Mutating a nanobody against a bacterial small heat shock protein domain

The target is a bacterial SHSP domain-containing protein: MGDLNSLKLRWLHGQLLDAASRHLATFSHVPHSAAWQPAVNAYRCDKCVRICVDLAGVDKSEIDLTIEPGRLRIRGRRSLPEPGAPHGRPVQVLAMEIDYGPFQRDVLLPCGVDVSRVTAEQKNGLLWIDLPLS

The starting binder is a nanobody, numbered sequentially along its chain, as is the target: QVQLQESGGGLVQAGGSLRLSCAASGNISRFLNVGWYRQAPGKEREFVAGILGIGNPSYADSVKGRFTISRDNAKNTVYLQMNSLKPEDTAVYYCAVGNSVTGSGKVRSGYWGQGTQVTVSS

The predicted pose of the binder on its target:
Amino acid sequence: MGDLNSLKLRWLHGQLLDAASRHLATFSHVPHSAAWQPAVNAYRCDKCVRICVDLAGVDKSEIDLTIEPGRLRIRGRRSLPEPGAPHGRPVQVLAMEIDYGPFQRDVLLPCGVDVSRVTAEQKNGLLWIDLPLS
Amino acid sequence: QVQLQESGGGLVQAGGSLRLSCAASGNISRFLNVGWYRQAPGKEREFVAGILGIGNPSYADSVKGRFTISRDNAKNTVYLQMNSLKPEDTAVYYCAVGNSVTGSGKVRSGYWGQGTQVTVSS
């Protein structure tokens, strides 16, 4: 009976993994982990760190920024781009490579960030975050 | 732990001005954003004004041109100058600070004051 219970648990675990895989599109490059990570560039100047985050298609008001000791966390959600239904005809998916859904990226920060002087600006789908050092 | 206490509310005639202050018990310079929110009776709390760091302030459309937010980190205080007040500005005004914010500076998780009543008579 212990072997039967172990087999049932392993079978249930496999069904949960299969269900999660079916929720991710087979054309997505995101491994079956639940979230995607935006690409970043980070730059160090003498008195600041500048971070650029590729968030095309994401409104600045929907991007969550969290600054904790030593870490900047960027979270949010990108909606799946919708092609519409021109002239009432349904569209068929031929490729879906743009990451969508919830995203999160953590960036390590040096000591001495002056949090009250941080700025963020979004231009052309890129979020620029300036983190002055004290 | 940060405690916030708003002051400067009260009764004012339409067209008048008030300046709200938010005094913090802790160092507000450690917070990414400071902001003001308001809640009228029977309505949800809404964003009024905010500053992400030292970036340009953001304002709700309904208050642009009439309200000005500022922060004085040396005094641990946030201000809201309210000019040309209208009866629809009547609400409880809350100050908030946080390091979990939107990219536009709205507080998602942080510390909130108890609120101060602003009443604008016609």
């Amino acid at each position: 009976m212990g072997d039967l219970n172990s087999l049932k648990l392993r079978w249930l675990h496999g069904q949960l993994l299969d269900a999660a895989s079916r929720h991710l599109a087979t054309f997505s490059h995101v491994p079956h982990s639940a979230a995607w990570q935006p690409a970043v560039n980070a730059y160090r100047c003498d008195k600041c760190v500048r971070i650029c985050v590729d968030l095309a298609g994401v409104d600045k008001s929907e991007i969550d920024l969290t600054i904790e000791p030593g870490r900047l966390r960027i979270r949010g959600r990108r909606s799946l781009p919708e092609p519409g239904a021109p002239h009432g005809r349904p569209v068929q998916v031929l490729a879906m490579e743009i990451d969508y859904g919830p995203f999160q990226r953590d960036v390590l920060l040096p000591c001495g960030v002056d949090v009250s002087r941080v700025t963020a600006e979004q231009k052309n789908g890129l979020l620029w975050i300036d983190l002055p050092l004290s | 732990q940060v405690q916030l206490q708003e002051s400067g509310g009260g009764l004012v005639q339409a067209g008048g001005s008030l300046r709200l202050s938010c005094a913090a018990s802790g160092n507000i310079s450690r917070f990414l954003n400071v902001g003001w929110y308001r809640q009228a009776p029977g309505k949800e709390r809404e964003f009024v004004a905010g500053i992400l760091g030292i970036g340009n302030p953001s304002y709700a459309d309904s208050v642009k041109g009439r309200f000005t937010i500022s922060r004085d980190n040396a005094k641990n205080t946030v201000y809201l100058q309210m000019n040309s007040l209208k009866p629809e500005d009547t609400a409880v005004y809350y100050c908030a600070v946080g390091n979990s914010v939107t990219g536009s500076g709205k507080v998602r998780s942080g510390y909130w004051g108890q609120g101060t009543q602003v009443t604008v008579s016609s």

Nothing here has been measured, and all structures and effects on binding are a model's predictions.

Benchmarked against the starting design, our first parent, the S29K/T102H/G103S/S104T variant ranks far lower for predicted binding. In the parent, S29 in CDR1 hydrogen-bonds through the backbone to the target's S116. In CDR3, T102 and S104 rest against target S61, while G103 makes backbone hydrogen bonds to target K60 and I63. The variant cannot be placed reliably on the target, and no single mutation can be blamed.

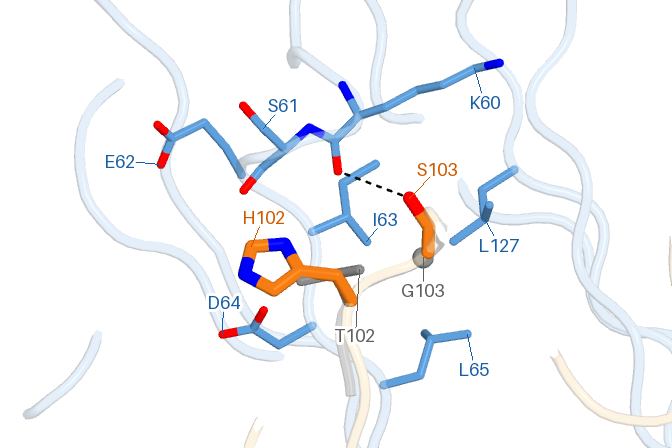
T102H and G103S near target K60, S61 and I63, with old side chains gray, new ones orange and target residues blue. These views use one predicted model apiece and draw its polar contacts as dashes; the text counts only contacts that most of the models share.

If L32I were made, binding would probably be severely compromised. L32 in CDR1 lies against the target's hydrophobic I67 and V118. Isoleucine is the same size as leucine but branches closer to the backbone, and with it the model finds no dependable binding position. This suggests that shape matters here as well as hydrophobicity.

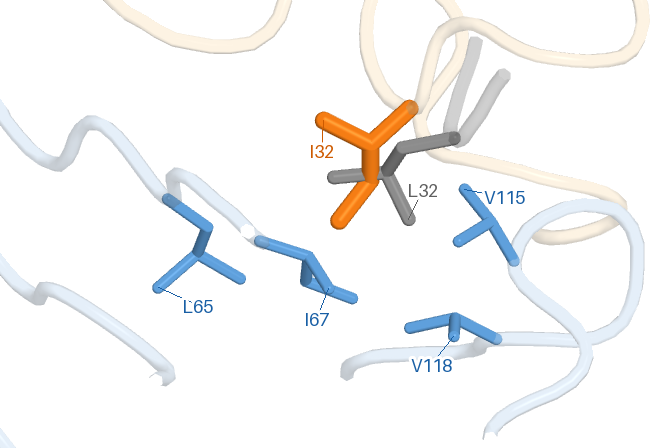
L32I with target L65, I67, V115 and V118.

The thing to know about L32V is that it is predicted to weaken the interaction greatly. Valine shares isoleucine's early branch and is shorter, so it may not reach target I67 and V118 as leucine does. Again no trustworthy complex emerges, and leucine stays.

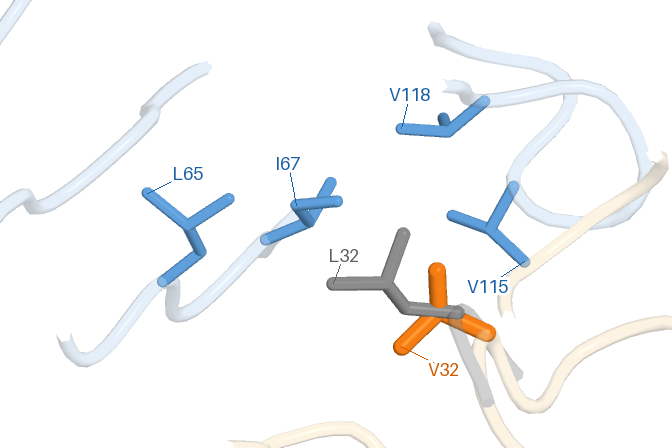
L32V with target L65, I67, V115 and V118.

Put simply, S29I is expected to make the binder stick much less tightly. Isoleucine replaces a small polar residue where CDR1 hydrogen-bonds to target S116. A branched, oily side chain could disturb that close approach, although the variant's placement is too uncertain to show it.

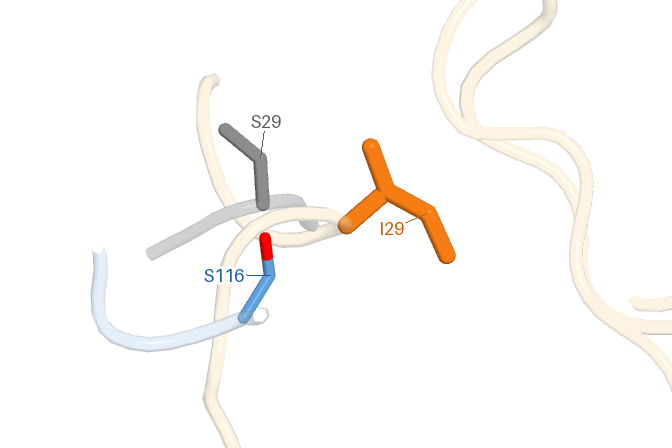
S29I beside target S116, overlaid on the parent's pose.

The G53S variant is predicted to leave the binder far less able to bind. G53 in CDR2 makes a backbone hydrogen bond with target V118. Glycine fits tight spaces and adopts backbone angles that other residues find costly, so even serine may be too much here. No reliable pose is available to check this.

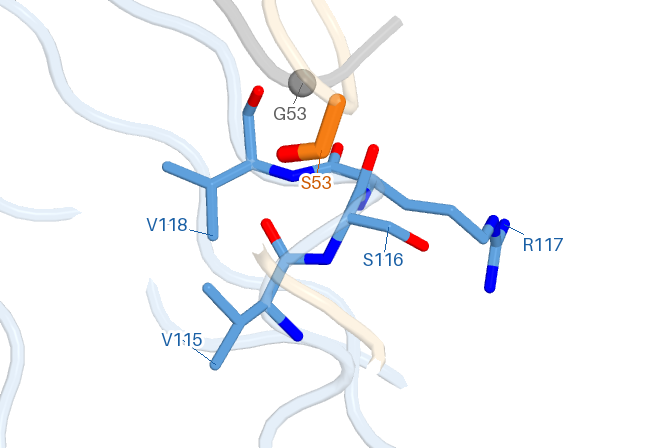
G53S near target S116, R117 and V118, overlaid on the parent's pose.

Against the parent, T102V ranks far lower for predicted binding. The binder's T102 sits against S61 in a target loop. Valine has nearly the same shape, with a methyl in place of the hydroxyl, so polarity may matter here. The parent shows no hydrogen bond from T102 to the target, however, and the variant has no settled pose, so the contacts leave the large loss unexplained.

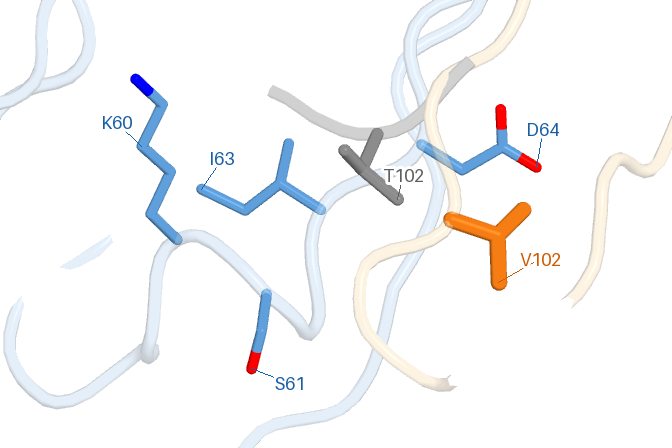
T102V with target K60, S61, I63 and D64.

If S100Y were made, binding would probably suffer badly. S100 in CDR3 both touches and hydrogen-bonds to T66 on a target strand. Tyrosine keeps a hydroxyl but carries it at the far end of a large ring, probably beyond where this bond needs it. The model cannot dock the variant convincingly.

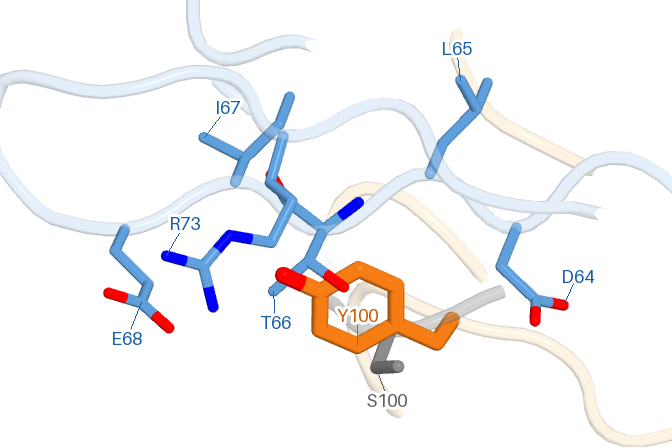
S100Y near target D64, T66 and E68, overlaid on the parent's pose.

The thing to know about S104V is that it weakens the predicted interaction, though less drastically than the preceding mutations. The binder's S104 rests on target S61. A larger, nonpolar side chain may suit this polar loop poorly, but the new contacts cannot be established.

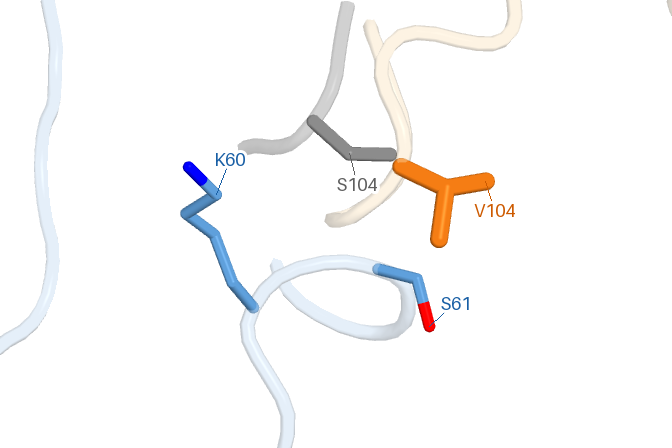
S104V beside target K60 and S61, overlaid on the parent's pose.

Put simply, S29G/L32N/G53S/T102S is expected to make the binder stick far less tightly. It alters the residues facing target S116, I67, V118 and S61 all at once, and yields no credible complex. G53S is already very damaging alone, and L32N puts a polar amide against hydrophobic partners, but the share of each mutation is unknown.

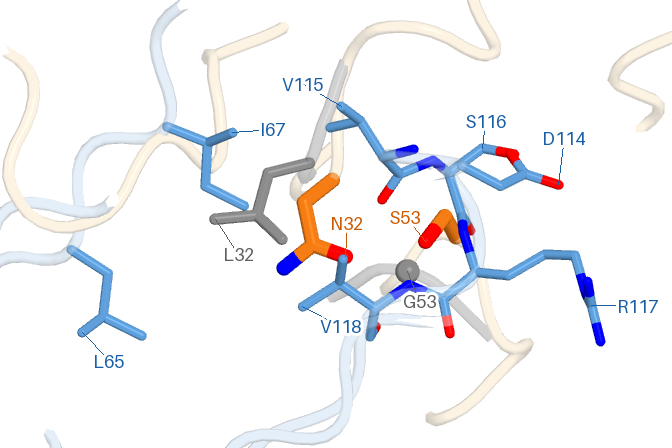
L32N and G53S near target I67, V115, S116 and V118, overlaid on the parent's pose.

The N99G variant is predicted to be much less able to bind the target. N99 in CDR3 pairs its backbone with that of target I67. Glycine could make the same hydrogen bond in principle, yet the variant finds no firm position. Removing the side chain may make the loop too flexible to hold that pairing.

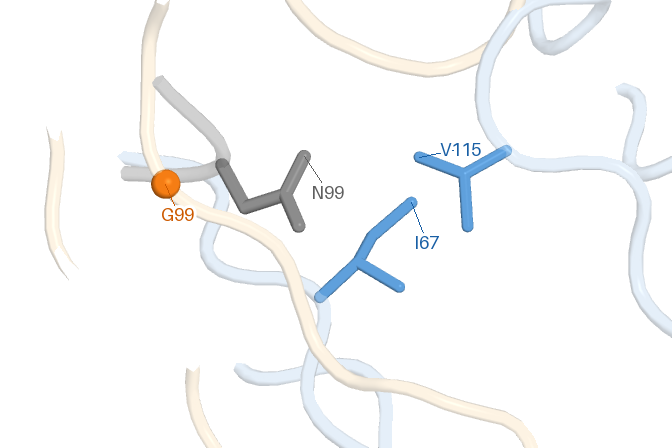
N99G near target I67 and V115, overlaid on the parent's pose.

Compared with the parent, G53T ranks far lower for predicted binding. Threonine adds a branched side chain where the binder's backbone meets target V118, and the pose becomes uncertain, as it does with serine. Both results suggest that this position tolerates little beyond glycine.

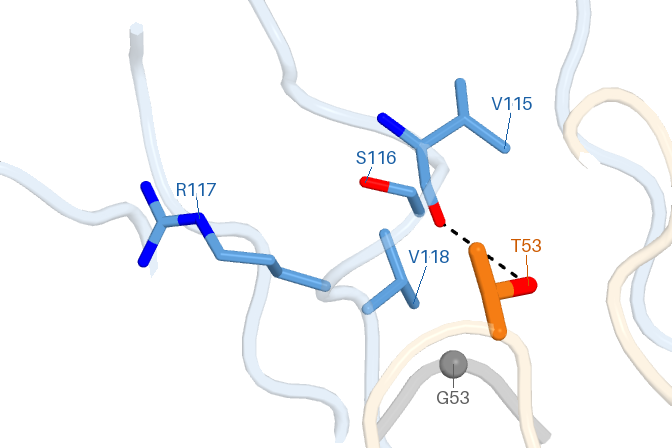
G53T with target V115, S116, R117 and V118.

If G103L were made, binding would probably be improved. The binder's G103 offers only backbone hydrogen bonds, to target K60 and I63. Leucine keeps the bond to I63, gives up the one to K60, and nestles against target K60, I63, L65 and L127. It appears to cover a largely hydrophobic patch that glycine leaves bare, so a glycine at an interface can also mark unused room.

Elsewhere, binder I54 gains contact with target T119, while binder L52 eases away from V118 and A120, and binder R71 from S116. The G103L variant becomes the parent.

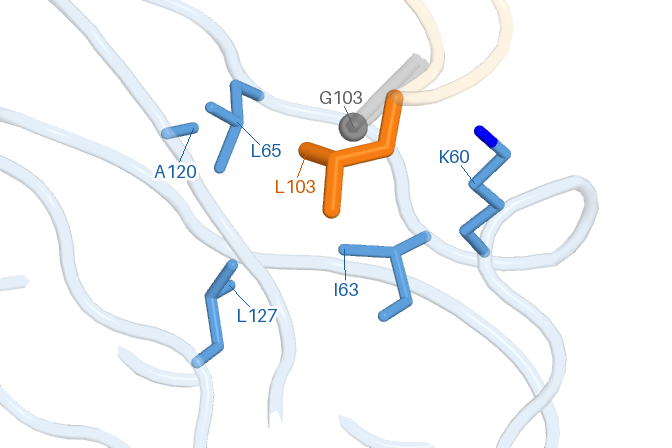
G103L with target K60, I63, L65, A120 and L127.

The thing to know about F31W/L52S/S100P/R108F is that it is predicted to weaken the interaction sharply. In the parent, F31 only grazes target V115 and S116, and L52 lightly brushes L65, V118 and A120. The other positions have clearer roles: proline cannot replace S100's hydrogen bond to target T66, and phenylalanine cannot replace R108's salt bridge to target D64. Those losses are plausible causes, but the mutations come together and the variant has no reliable pose.

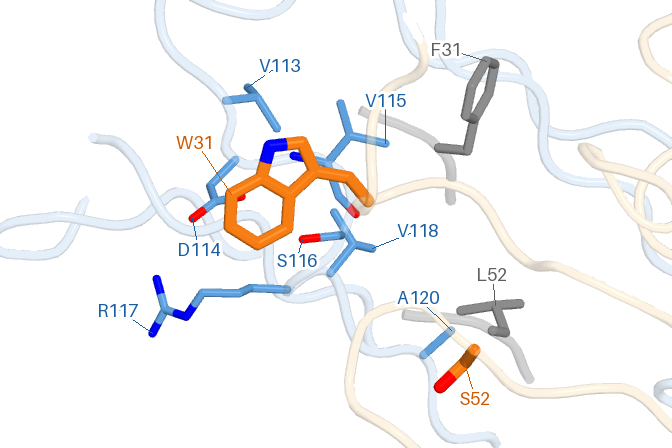
F31W and L52S near target V115, S116, V118 and A120, overlaid on the parent's pose.

Put simply, I54S/G55S/S58N/S104G is expected to make the binder stick more tightly. In CDR2, I54 makes backbone hydrogen bonds to target S116 and V118 and leans on R117 and T119. Serine keeps those bonds and the R117 contact, lets go of T119, and adds a hydrogen bond to the backbone of R117. Binder positions 55 and 58 have no lasting contact in the parent, but S55 now bonds to the backbone of target A120, and N58 to target K60.

In CDR3, G104 gives up serine's contact with target S61 and just skims K60. Binder L32 also gains target V115, and binder L52 regains A120. Small polar side chains seem well suited to the target's accessible backbone, though no one mutation can take the credit. All four carry forward into the new parent.

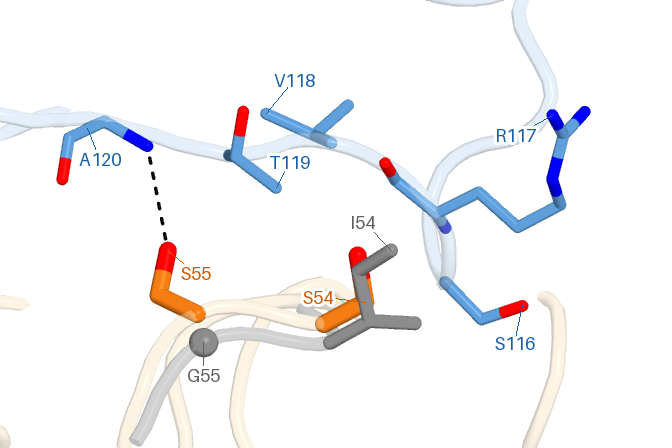
I54S and G55S along target S116, R117, V118, T119 and A120.

The S55R variant is predicted to leave the binder far less able to bind. Arginine loses serine's hydrogen bond to the backbone of target A120 and makes only glancing contact with T119. The neighboring binder S54 loses its bonds to target R117 and V118, and binder L52 shifts from A120 to T119. The long, charged side chain seems to unseat this stretch of CDR2, so serine stays.

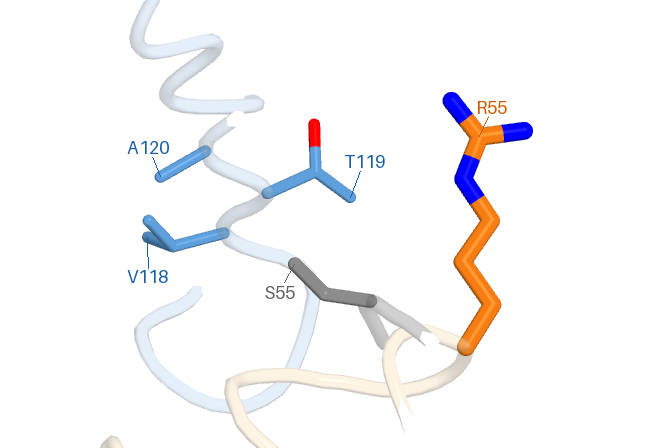
S55R with target V118, T119 and A120.

Benchmarked against the parent, R108Y ranks lower for predicted binding. R108 in CDR3 lies against target D64 and forms a salt bridge with it. Tyrosine still touches D64 but has no positive charge to offer. The missing salt bridge is the likely cause, and arginine is kept.

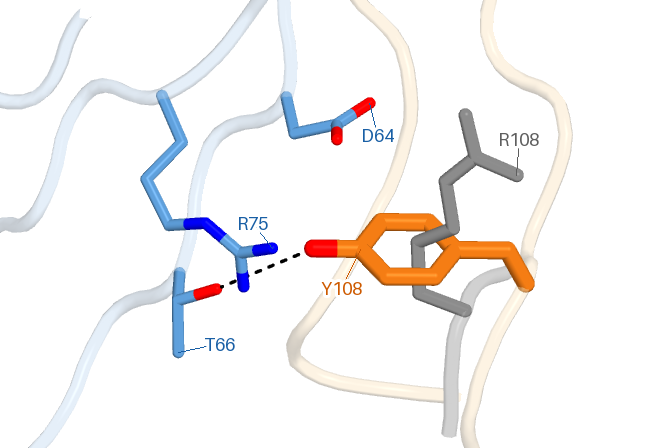
R108Y with target D64, T66 and R75.

If N33A were made, binding would probably be improved. Neither asparagine nor alanine at this CDR1 position is in steady contact with the target. The variant even loses the contact of binder L52 with target A120 and the hydrogen bond of binder N58 to target K60, so the contacts do not explain the gain. Alanine might help the binder's own loops settle, but that is conjecture. This variant becomes the parent.

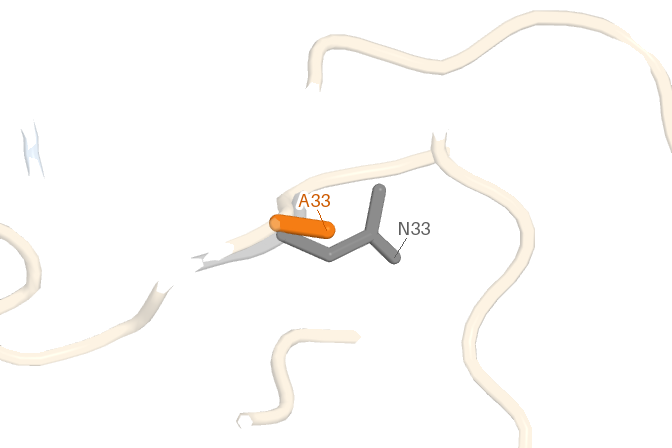
N33A, with no target residue close enough to be drawn.

The thing to know about F31Y is that it leaves the predicted interaction about the same. Phenylalanine and tyrosine at this CDR1 position both just brush target V115 and S116, and the added hydroxyl finds no evident partner on the target. The parent keeps F31.

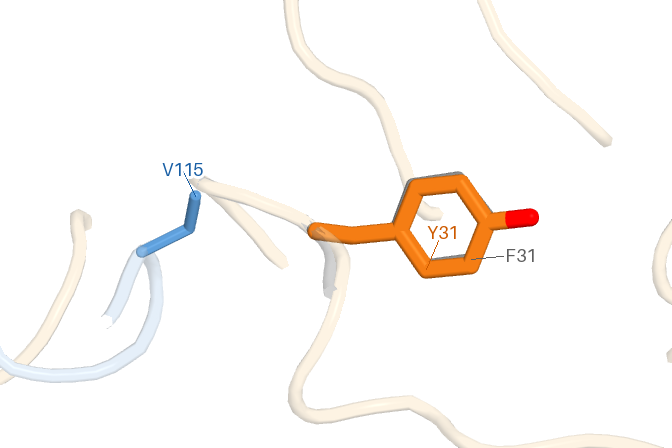
F31Y beside target V115.

The best design overall carries N33A/I54S/G55S/S58N/G103L/S104G. It ranks far above the starting design for predicted binding, and its interface is modelled with confidence. Its sequence is: QVQLQESGGGLVQAGGSLRLSCAASGNISRFLAVGWYRQAPGKEREFVAGILGSSNPNYADSVKGRFTISRDNAKNTVYLQMNSLKPEDTAVYYCAVGNSVTLGGKVRSGYWGQGTQVTVSS

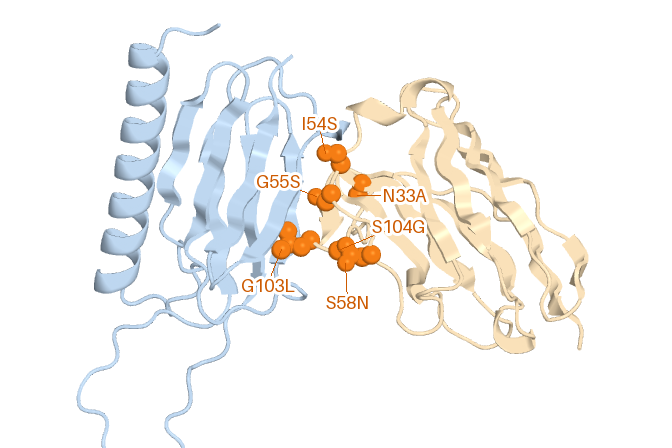
The final complex, with the target pale blue, the binder pale orange and the side chains that differ from the start shown as orange spheres.

The predictions favor a binder that follows the target's backbone along two stretches. Along target I63 to I67, binder L103, V101 and N99 make backbone hydrogen bonds to I63, L65 and I67. Beside them, the preferred side chains are a small hydrogen-bonding one at binder 100, facing T66, and a positive one at binder 108, facing D64. Along target S116 to A120, binder S29 and the framework residues R71 and N73 meet S116, while the short, polar S54 and S55 bond to the target's backbone.

Hydrophobic side chains are favored where the target offers hydrophobic partners. Leucine at binder 103 covers target I63, L65 and L127, and leucine at binder 32 meets I67, V115 and V118, where isoleucine and valine are poor substitutes. Alanine is preferred to asparagine at binder 33 for reasons that remain unclear, and position 31 accepts either phenylalanine or tyrosine.

The predictions argue against adding a side chain at binder 53, putting bulky residues at 29, 55 or 100, removing the side chain at 99, placing valine at 102 or 104, or giving up the charge at 108.